# Fitting a helix to a DUF985 domain

How does a small protein hold on to a surface that is part grease and part charge? Our target, a bacterial DUF985 domain-containing protein, posed that problem, with aromatic rings set among acidic and basic side chains on strands, loops and a bit of helix.

The target: MSDTNRPAAALISALGLFQHPEGGWYRETYRSGGQIPGNVLPECFDGPRSWCTAIYFLLEQGDCSALHRIKSDELWFFHGGAGLTIHLLTADGIHSAIRLGADIAAGEVFQATVPAGTWFGAEMSGAGEYSLVSCTVSPGFAFADFELADLSVLLRQYPDHDALIKRLTRSAA

The starting design, a 74-residue minibinder that met the target with its first helix: NFIKGMSKEEKKELAAQLRQKMMAVIYRIQKNKRELKKEDIKEDKRKYLEKIIEPLEEILDKLEEEVEEIEKSL

Predicted starting complex, target first:
Amino acid sequence: MSDTNRPAAALISALGLFQHPEGGWYRETYRSGGQIPGNVLPECFDGPRSWCTAIYFLLEQGDCSALHRIKSDELWFFHGGAGLTIHLLTADGIHSAIRLGADIAAGEVFQATVPAGTWFGAEMSGAGEYSLVSCTVSPGFAFADFELADLSVLLRQYPDHDALIKRLTRSAA
Amino acid sequence: NFIKGMSKEEKKELAAQLRQKMMAVIYRIQKNKRELKKEDIKEDKRKYLEKIIEPLEEILDKLEEEVEEIEKSL
């Protein structure tokens, strides 16, 4: 079969993407060689961090990036495909959404910021097969900073958003 | 060891693959620790989870050491 009509498969292969356990496909493409010493970082960091890390991230229709948070700001940059919605659950109990995409007239944006400590996830905004973005994390990503959301904890914290939270939390198998 | 014969590009690819494995292990650790915190957890499930979390943490530590060794050689 020579005609795979799944453009995401070609991108996944060409960019060498790995499946992400929280959803989607990703690959770290950059990690700064220099370190920010832990003693000059905010207290929530448990040690030094690189200056910056960057990934490709690809989301397919029907998948999501499950709700999670990190201790650094994360910038998202749209590259191609269909639009993607980033959902934010803020400390004051508010849900907000950022539509990342190329349709500027419809209010989509090319780049967005997820502030440190904010619960966030993502899904396709509408029809389409995939969305391709880059994400940067500064101070750079470390596994110690990553926290996958717990459904029951988030339902207690954000009682007015149960449908959203259920949609964007994957019960691990 | 196996690393000293690798090109810079091969080392970067191996580090990326190991980091992907680390993400999967961390996901499993966090999922199991959340189950362990449930107040209605049954005793035999609690003992099972306690038994499997430590080996996962050991695997994560070894992966971190391997990634650090590769990155130092770049």

Nobody measured binding here; every structure and outcome was computed. Each trial was made on the running best, and mutations were carried forward only when they improved on it.

## 1. Gln20Thr

What Gln20Thr produced was unaltered predicted binding. The binder's glutamine had rested on target Phe18 and hydrogen-bonded to the backbone of target Gln19. Threonine kept the ring contact and bonded to target Tyr26 instead, apparently an even trade.

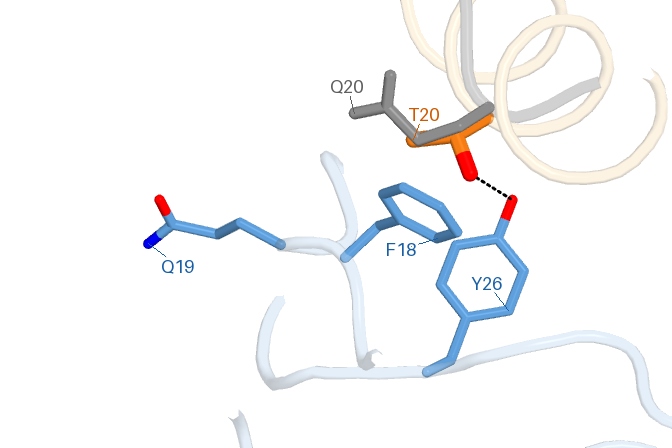
Gln20Thr near target Phe18, Gln19 and Tyr26, with the old side chain gray, the new one orange and target residues blue. Throughout, dashed lines are the polar contacts of just the one model drawn; the discussion ignores those that don't recur across predictions.

## 2. Gln30Ile

Gln30Ile came out level with the running best in the prediction. Isoleucine gave up the glutamine's hydrogen bonds to the backbone of target Phe146 and Leu148, and only grazed Phe146. The contacts did not explain why that loss went unpunished.

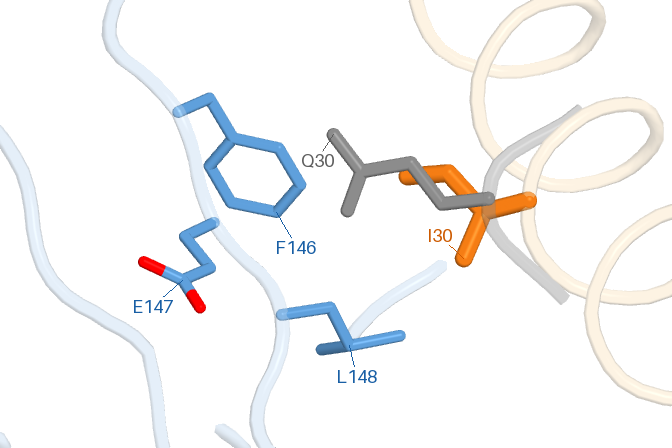
Gln30Ile beside target Phe146, Glu147 and Leu148.

## 3. Lys31Gln

In silico, the Lys31Gln variant's affinity was on par with the running best. The binder's lysine had no lasting partner. Glutamine settled against target Leu148, as did binder Arg34, but these extra touches seemed to add little.

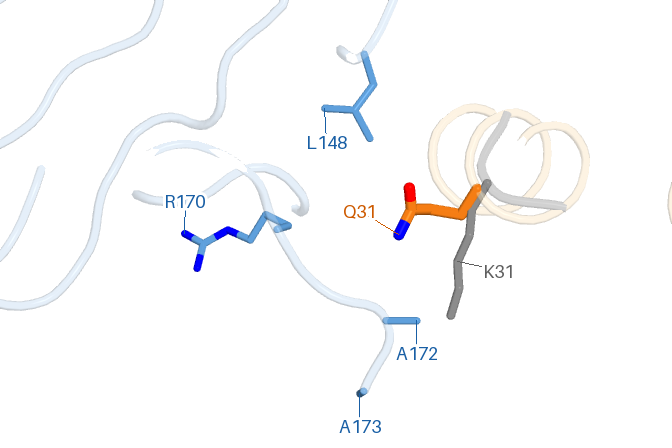
Lys31Gln with target Leu148, Arg170, Ala172 and Ala173.

## 4. Ala16Ile

The Ala16Ile variant was a stronger predicted binder and became the running best. Alanine had reached only target Phe18, while isoleucine also lay against target Arg27. The larger, branched hydrocarbon probably buried more surface between the two. Elsewhere, binder Arg19 picked up target Phe143, and binder Gln17 let go of Phe18.

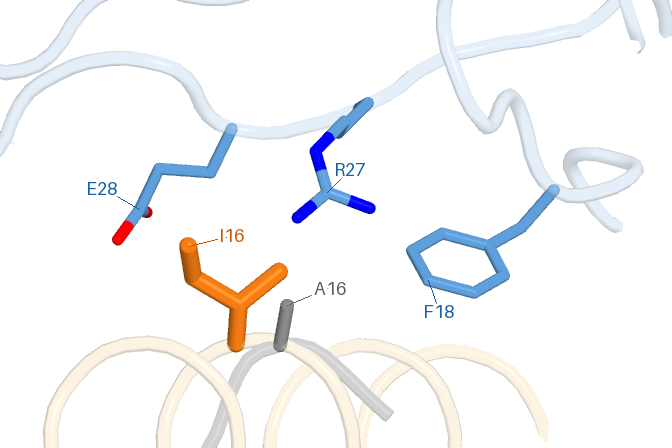
Ala16Ile with target Phe18, Arg27 and Glu28.

## 5. Ile26Leu

The Ile26Leu variant, modelled with the target, was seemingly no different as a binder. Both isomers nestled against target Phe143 and Phe146, so the rings appeared indifferent to where the side chain branched. Isoleucine stayed.

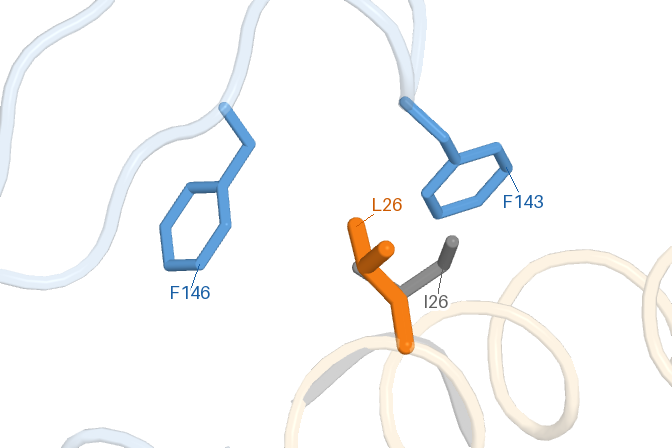
Ile26Leu against target Phe143 and Phe146.

## 6. Glu13Gln

In terms of predicted binding, Glu13Gln was a large step backward. The binder's glutamate had formed a salt bridge with target Arg27, which glutamine scarcely brushed. Since the two side chains are nearly the same size, the negative charge was probably what mattered.

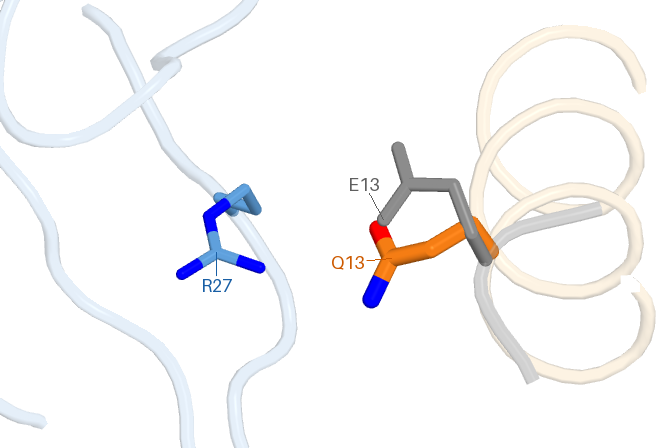
Glu13Gln facing target Arg27.

## 7. Gln20Glu

What Gln20Glu produced was far weaker predicted binding. Glutamine had rested on target Phe18, whereas the glutamate variant could not be placed on the target with confidence. Neutral threonine had been tolerated here, so the trouble was plausibly an acid pressed against an aromatic ring, with target Glu28 also in the neighbourhood.

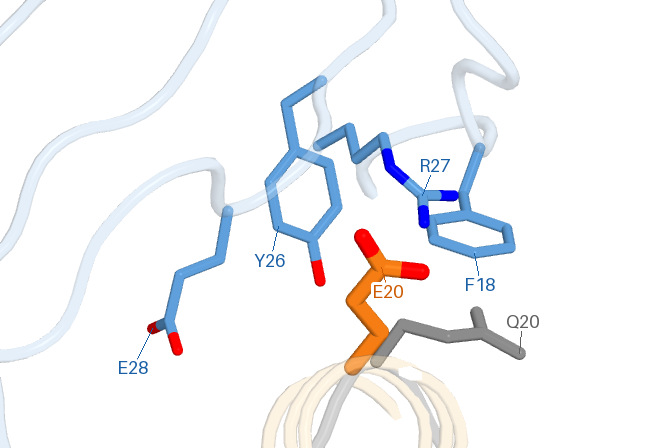
Gln20Glu, laid onto the earlier design's pose, with target Phe18, Tyr26, Arg27 and Glu28.

## 8. Arg34Ile

Arg34Ile came out ahead in the prediction and joined Ile16 in the running best. The binder's arginine had paired with target Glu147 in the starting design, but by now it merely leaned on target Asp150. Isoleucine did the same, so the contacts left the gain unexplained.

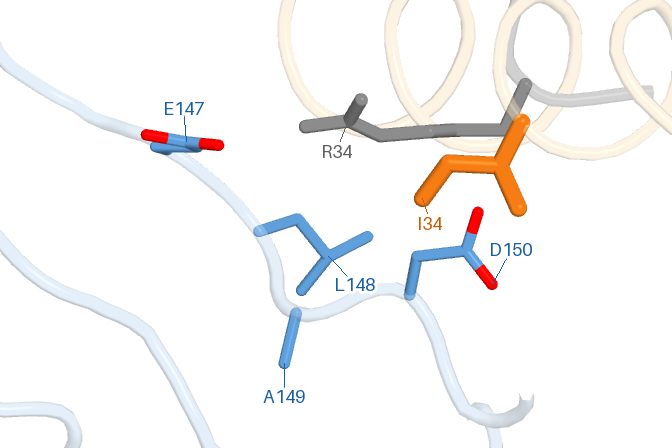
Arg34Ile beside target Glu147, Leu148, Ala149 and Asp150.

## 9. Met22Phe/Met23Lys

In silico, the Met22Phe/Met23Lys variant's affinity declined steeply, and no reliable pose emerged. Binder Met22 had touched target Phe143, while binder Met23 had sat among target His20, Pro21, Phe141 and Phe143. Burying a lysine's charge among those rings would likely be costly, but the bulkier phenylalanine could have been equally responsible.

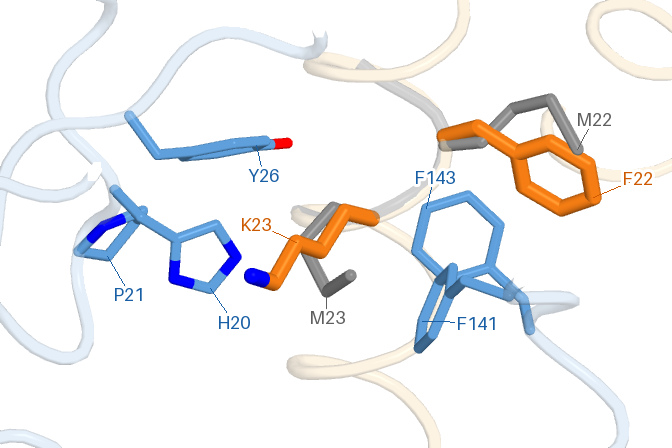
Met22Phe/Met23Lys with target His20, Pro21, Tyr26, Phe141 and Phe143.

## 10. Val25Ala

The Val25Ala variant, set against the running best, was predicted to be an equivalent binder. Neither side chain kept up any contact with the target, which probably explains why trimming it made no difference.

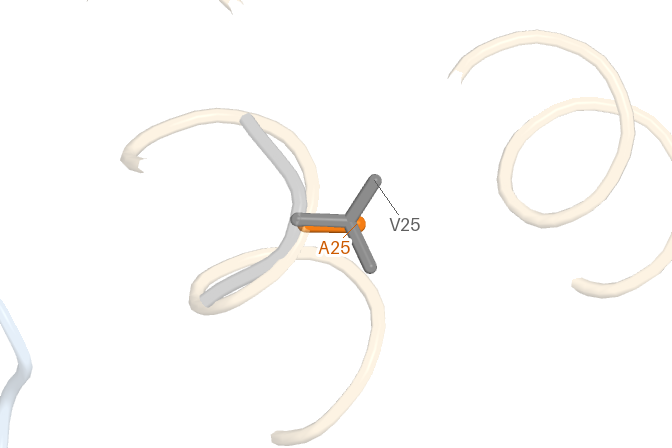
Val25Ala, with no target residue close enough to be drawn.

## 11. Arg19Ile

The modelled Arg19Ile variant was seemingly a much weaker binder. The binder's arginine had formed a salt bridge with target Glu28 and lain against target Phe143 and Arg31, despite the latter's like charge. Isoleucine met target Pro21 and Tyr26 instead, and the whole binder shifted.

New contacts formed with target Phe18 and Pro21, but binder Glu13 and Ile16 both lost target Arg27. The arginine had apparently helped hold the helix in register.

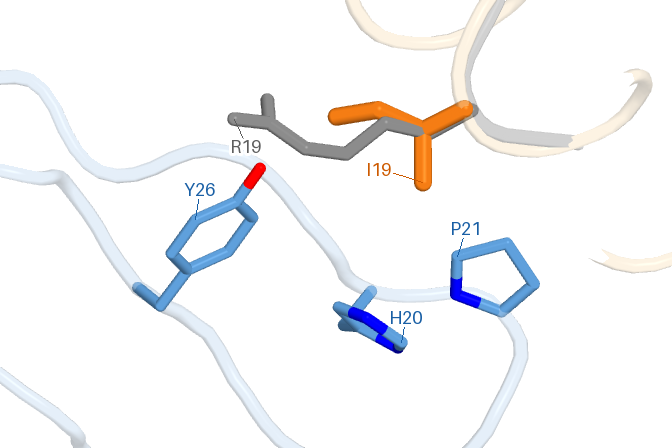
Arg19Ile with target His20, Pro21 and Tyr26, the old binder laid onto the new pose.

## 12. Ile16Leu/Gln30Met

In terms of predicted binding, Ile16Leu/Gln30Met was a step backward. Leucine kept target Phe18 and Arg27 and added Glu28. Methionine lay along target Phe146, Glu147 and Leu148, without the glutamine's backbone hydrogen bonds. Because Gln30Ile had shed those bonds harmlessly, their loss was a doubtful explanation, and neither mutation could be singled out.

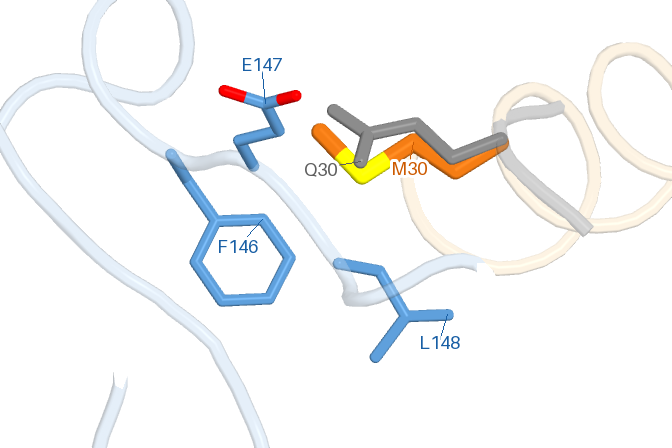
The Gln30Met mutation beside target Phe146, Glu147 and Leu148.

## 13. Arg19Gln

What Arg19Gln produced was much weaker predicted binding. Glutamine lost the salt bridge and only skimmed target Tyr26, Glu28, Arg31 and Phe143. With both a polar and a greasy replacement faring badly, the position seemed to need arginine's reach, its charge, or both.

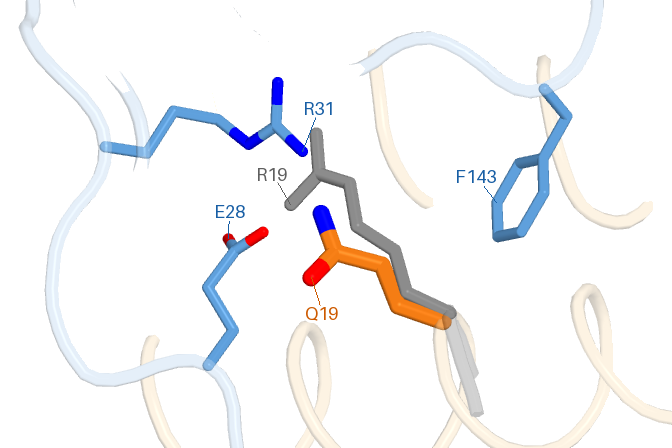
Arg19Gln with target Glu28, Arg31 and Phe143.

## 14. Met22Phe/Met23Val

Met22Phe/Met23Val came out far behind the running best in the prediction. Phenylalanine still touched target Phe143. The short valine kept target His20 and Pro21 and gained Tyr26, but lost Phe141 and Phe143; binder Arg19 lost Phe143 too. An underfilled aromatic patch was one plausible cause. However, both double mutants at these positions shared Met22Phe, so the blame remained unassigned.

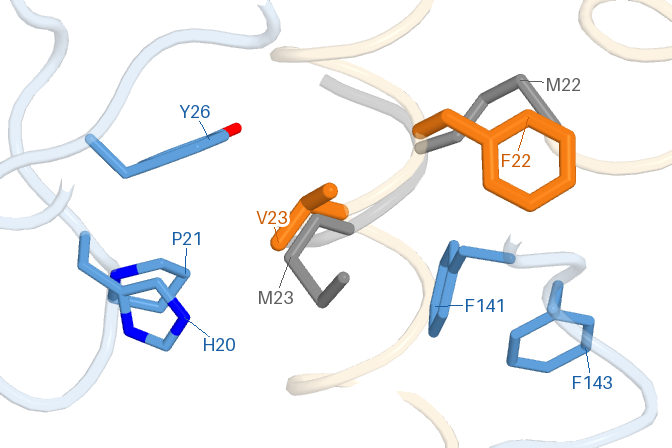
Met22Phe/Met23Val with target His20, Pro21, Tyr26, Phe141 and Phe143.

## 15. Ile26Leu/Leu60Phe

In silico, the Ile26Leu/Leu60Phe variant's affinity improved over the running best, and both mutations were kept. Leucine 26 touched target Phe143 and Phe146, where isoleucine in this background had touched only Phe143. On the binder's second helix, Leu60 had made no lasting contact, but phenylalanine reached target Phe143.

Ile26Leu alone had been neutral, which pointed toward the new ring-to-ring contact. Still, that was in an earlier background, and Leu60Phe was never tried alone.

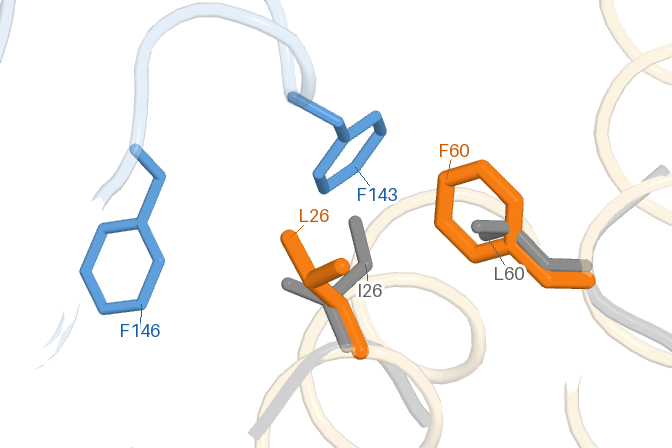
Ile26Leu/Leu60Phe against target Phe143 and Phe146.

## What this target wants

The best design overall carried Ala16Ile/Ile26Leu/Arg34Ile/Leu60Phe. It was predicted to bind far better than the start, with a confidently modelled interface.

Its sequence: NFIKGMSKEEKKELAIQLRQKMMAVLYRIQKNKIELKKEDIKEDKRKYLEKIIEPLEEIFDKLEEEVEEIEKSL

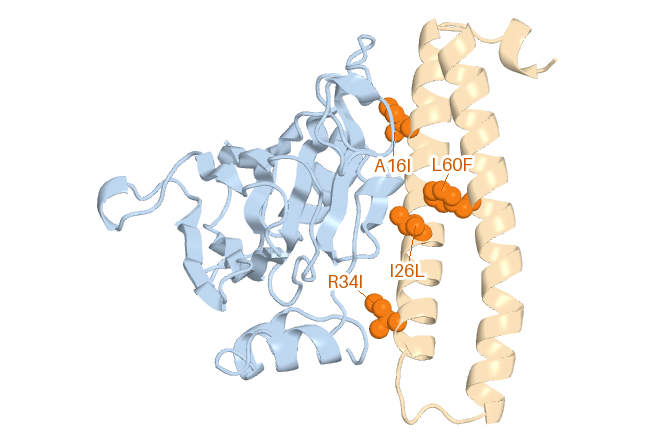
The final complex, with the target pale blue, the binder pale orange and the side chains that differ from the start as orange spheres.

The predictions favored two charged anchors on the binder: an acid at 13 for target Arg27, and an arginine at 19 for target Glu28. Nearby, they favored isoleucine over alanine at 16 and a neutral residue at 20, both on target Phe18.

Around target Phe143, they favored a hydrophobic cluster of binder Met22 and Met23, leucine or isoleucine at 26, and probably phenylalanine at 60. Farther along, isoleucine beat arginine at 34, beside target Leu148 and Asp150. Binder Tyr27 lay on target Pro21 and Leu148 but was never varied, while positions 25, 30 and 31 tolerated the single mutations tried.

What the predictions warned against was neutralizing either anchor, putting an acid at 20, replacing the two methionines together, or combining leucine at 16 with methionine at 30.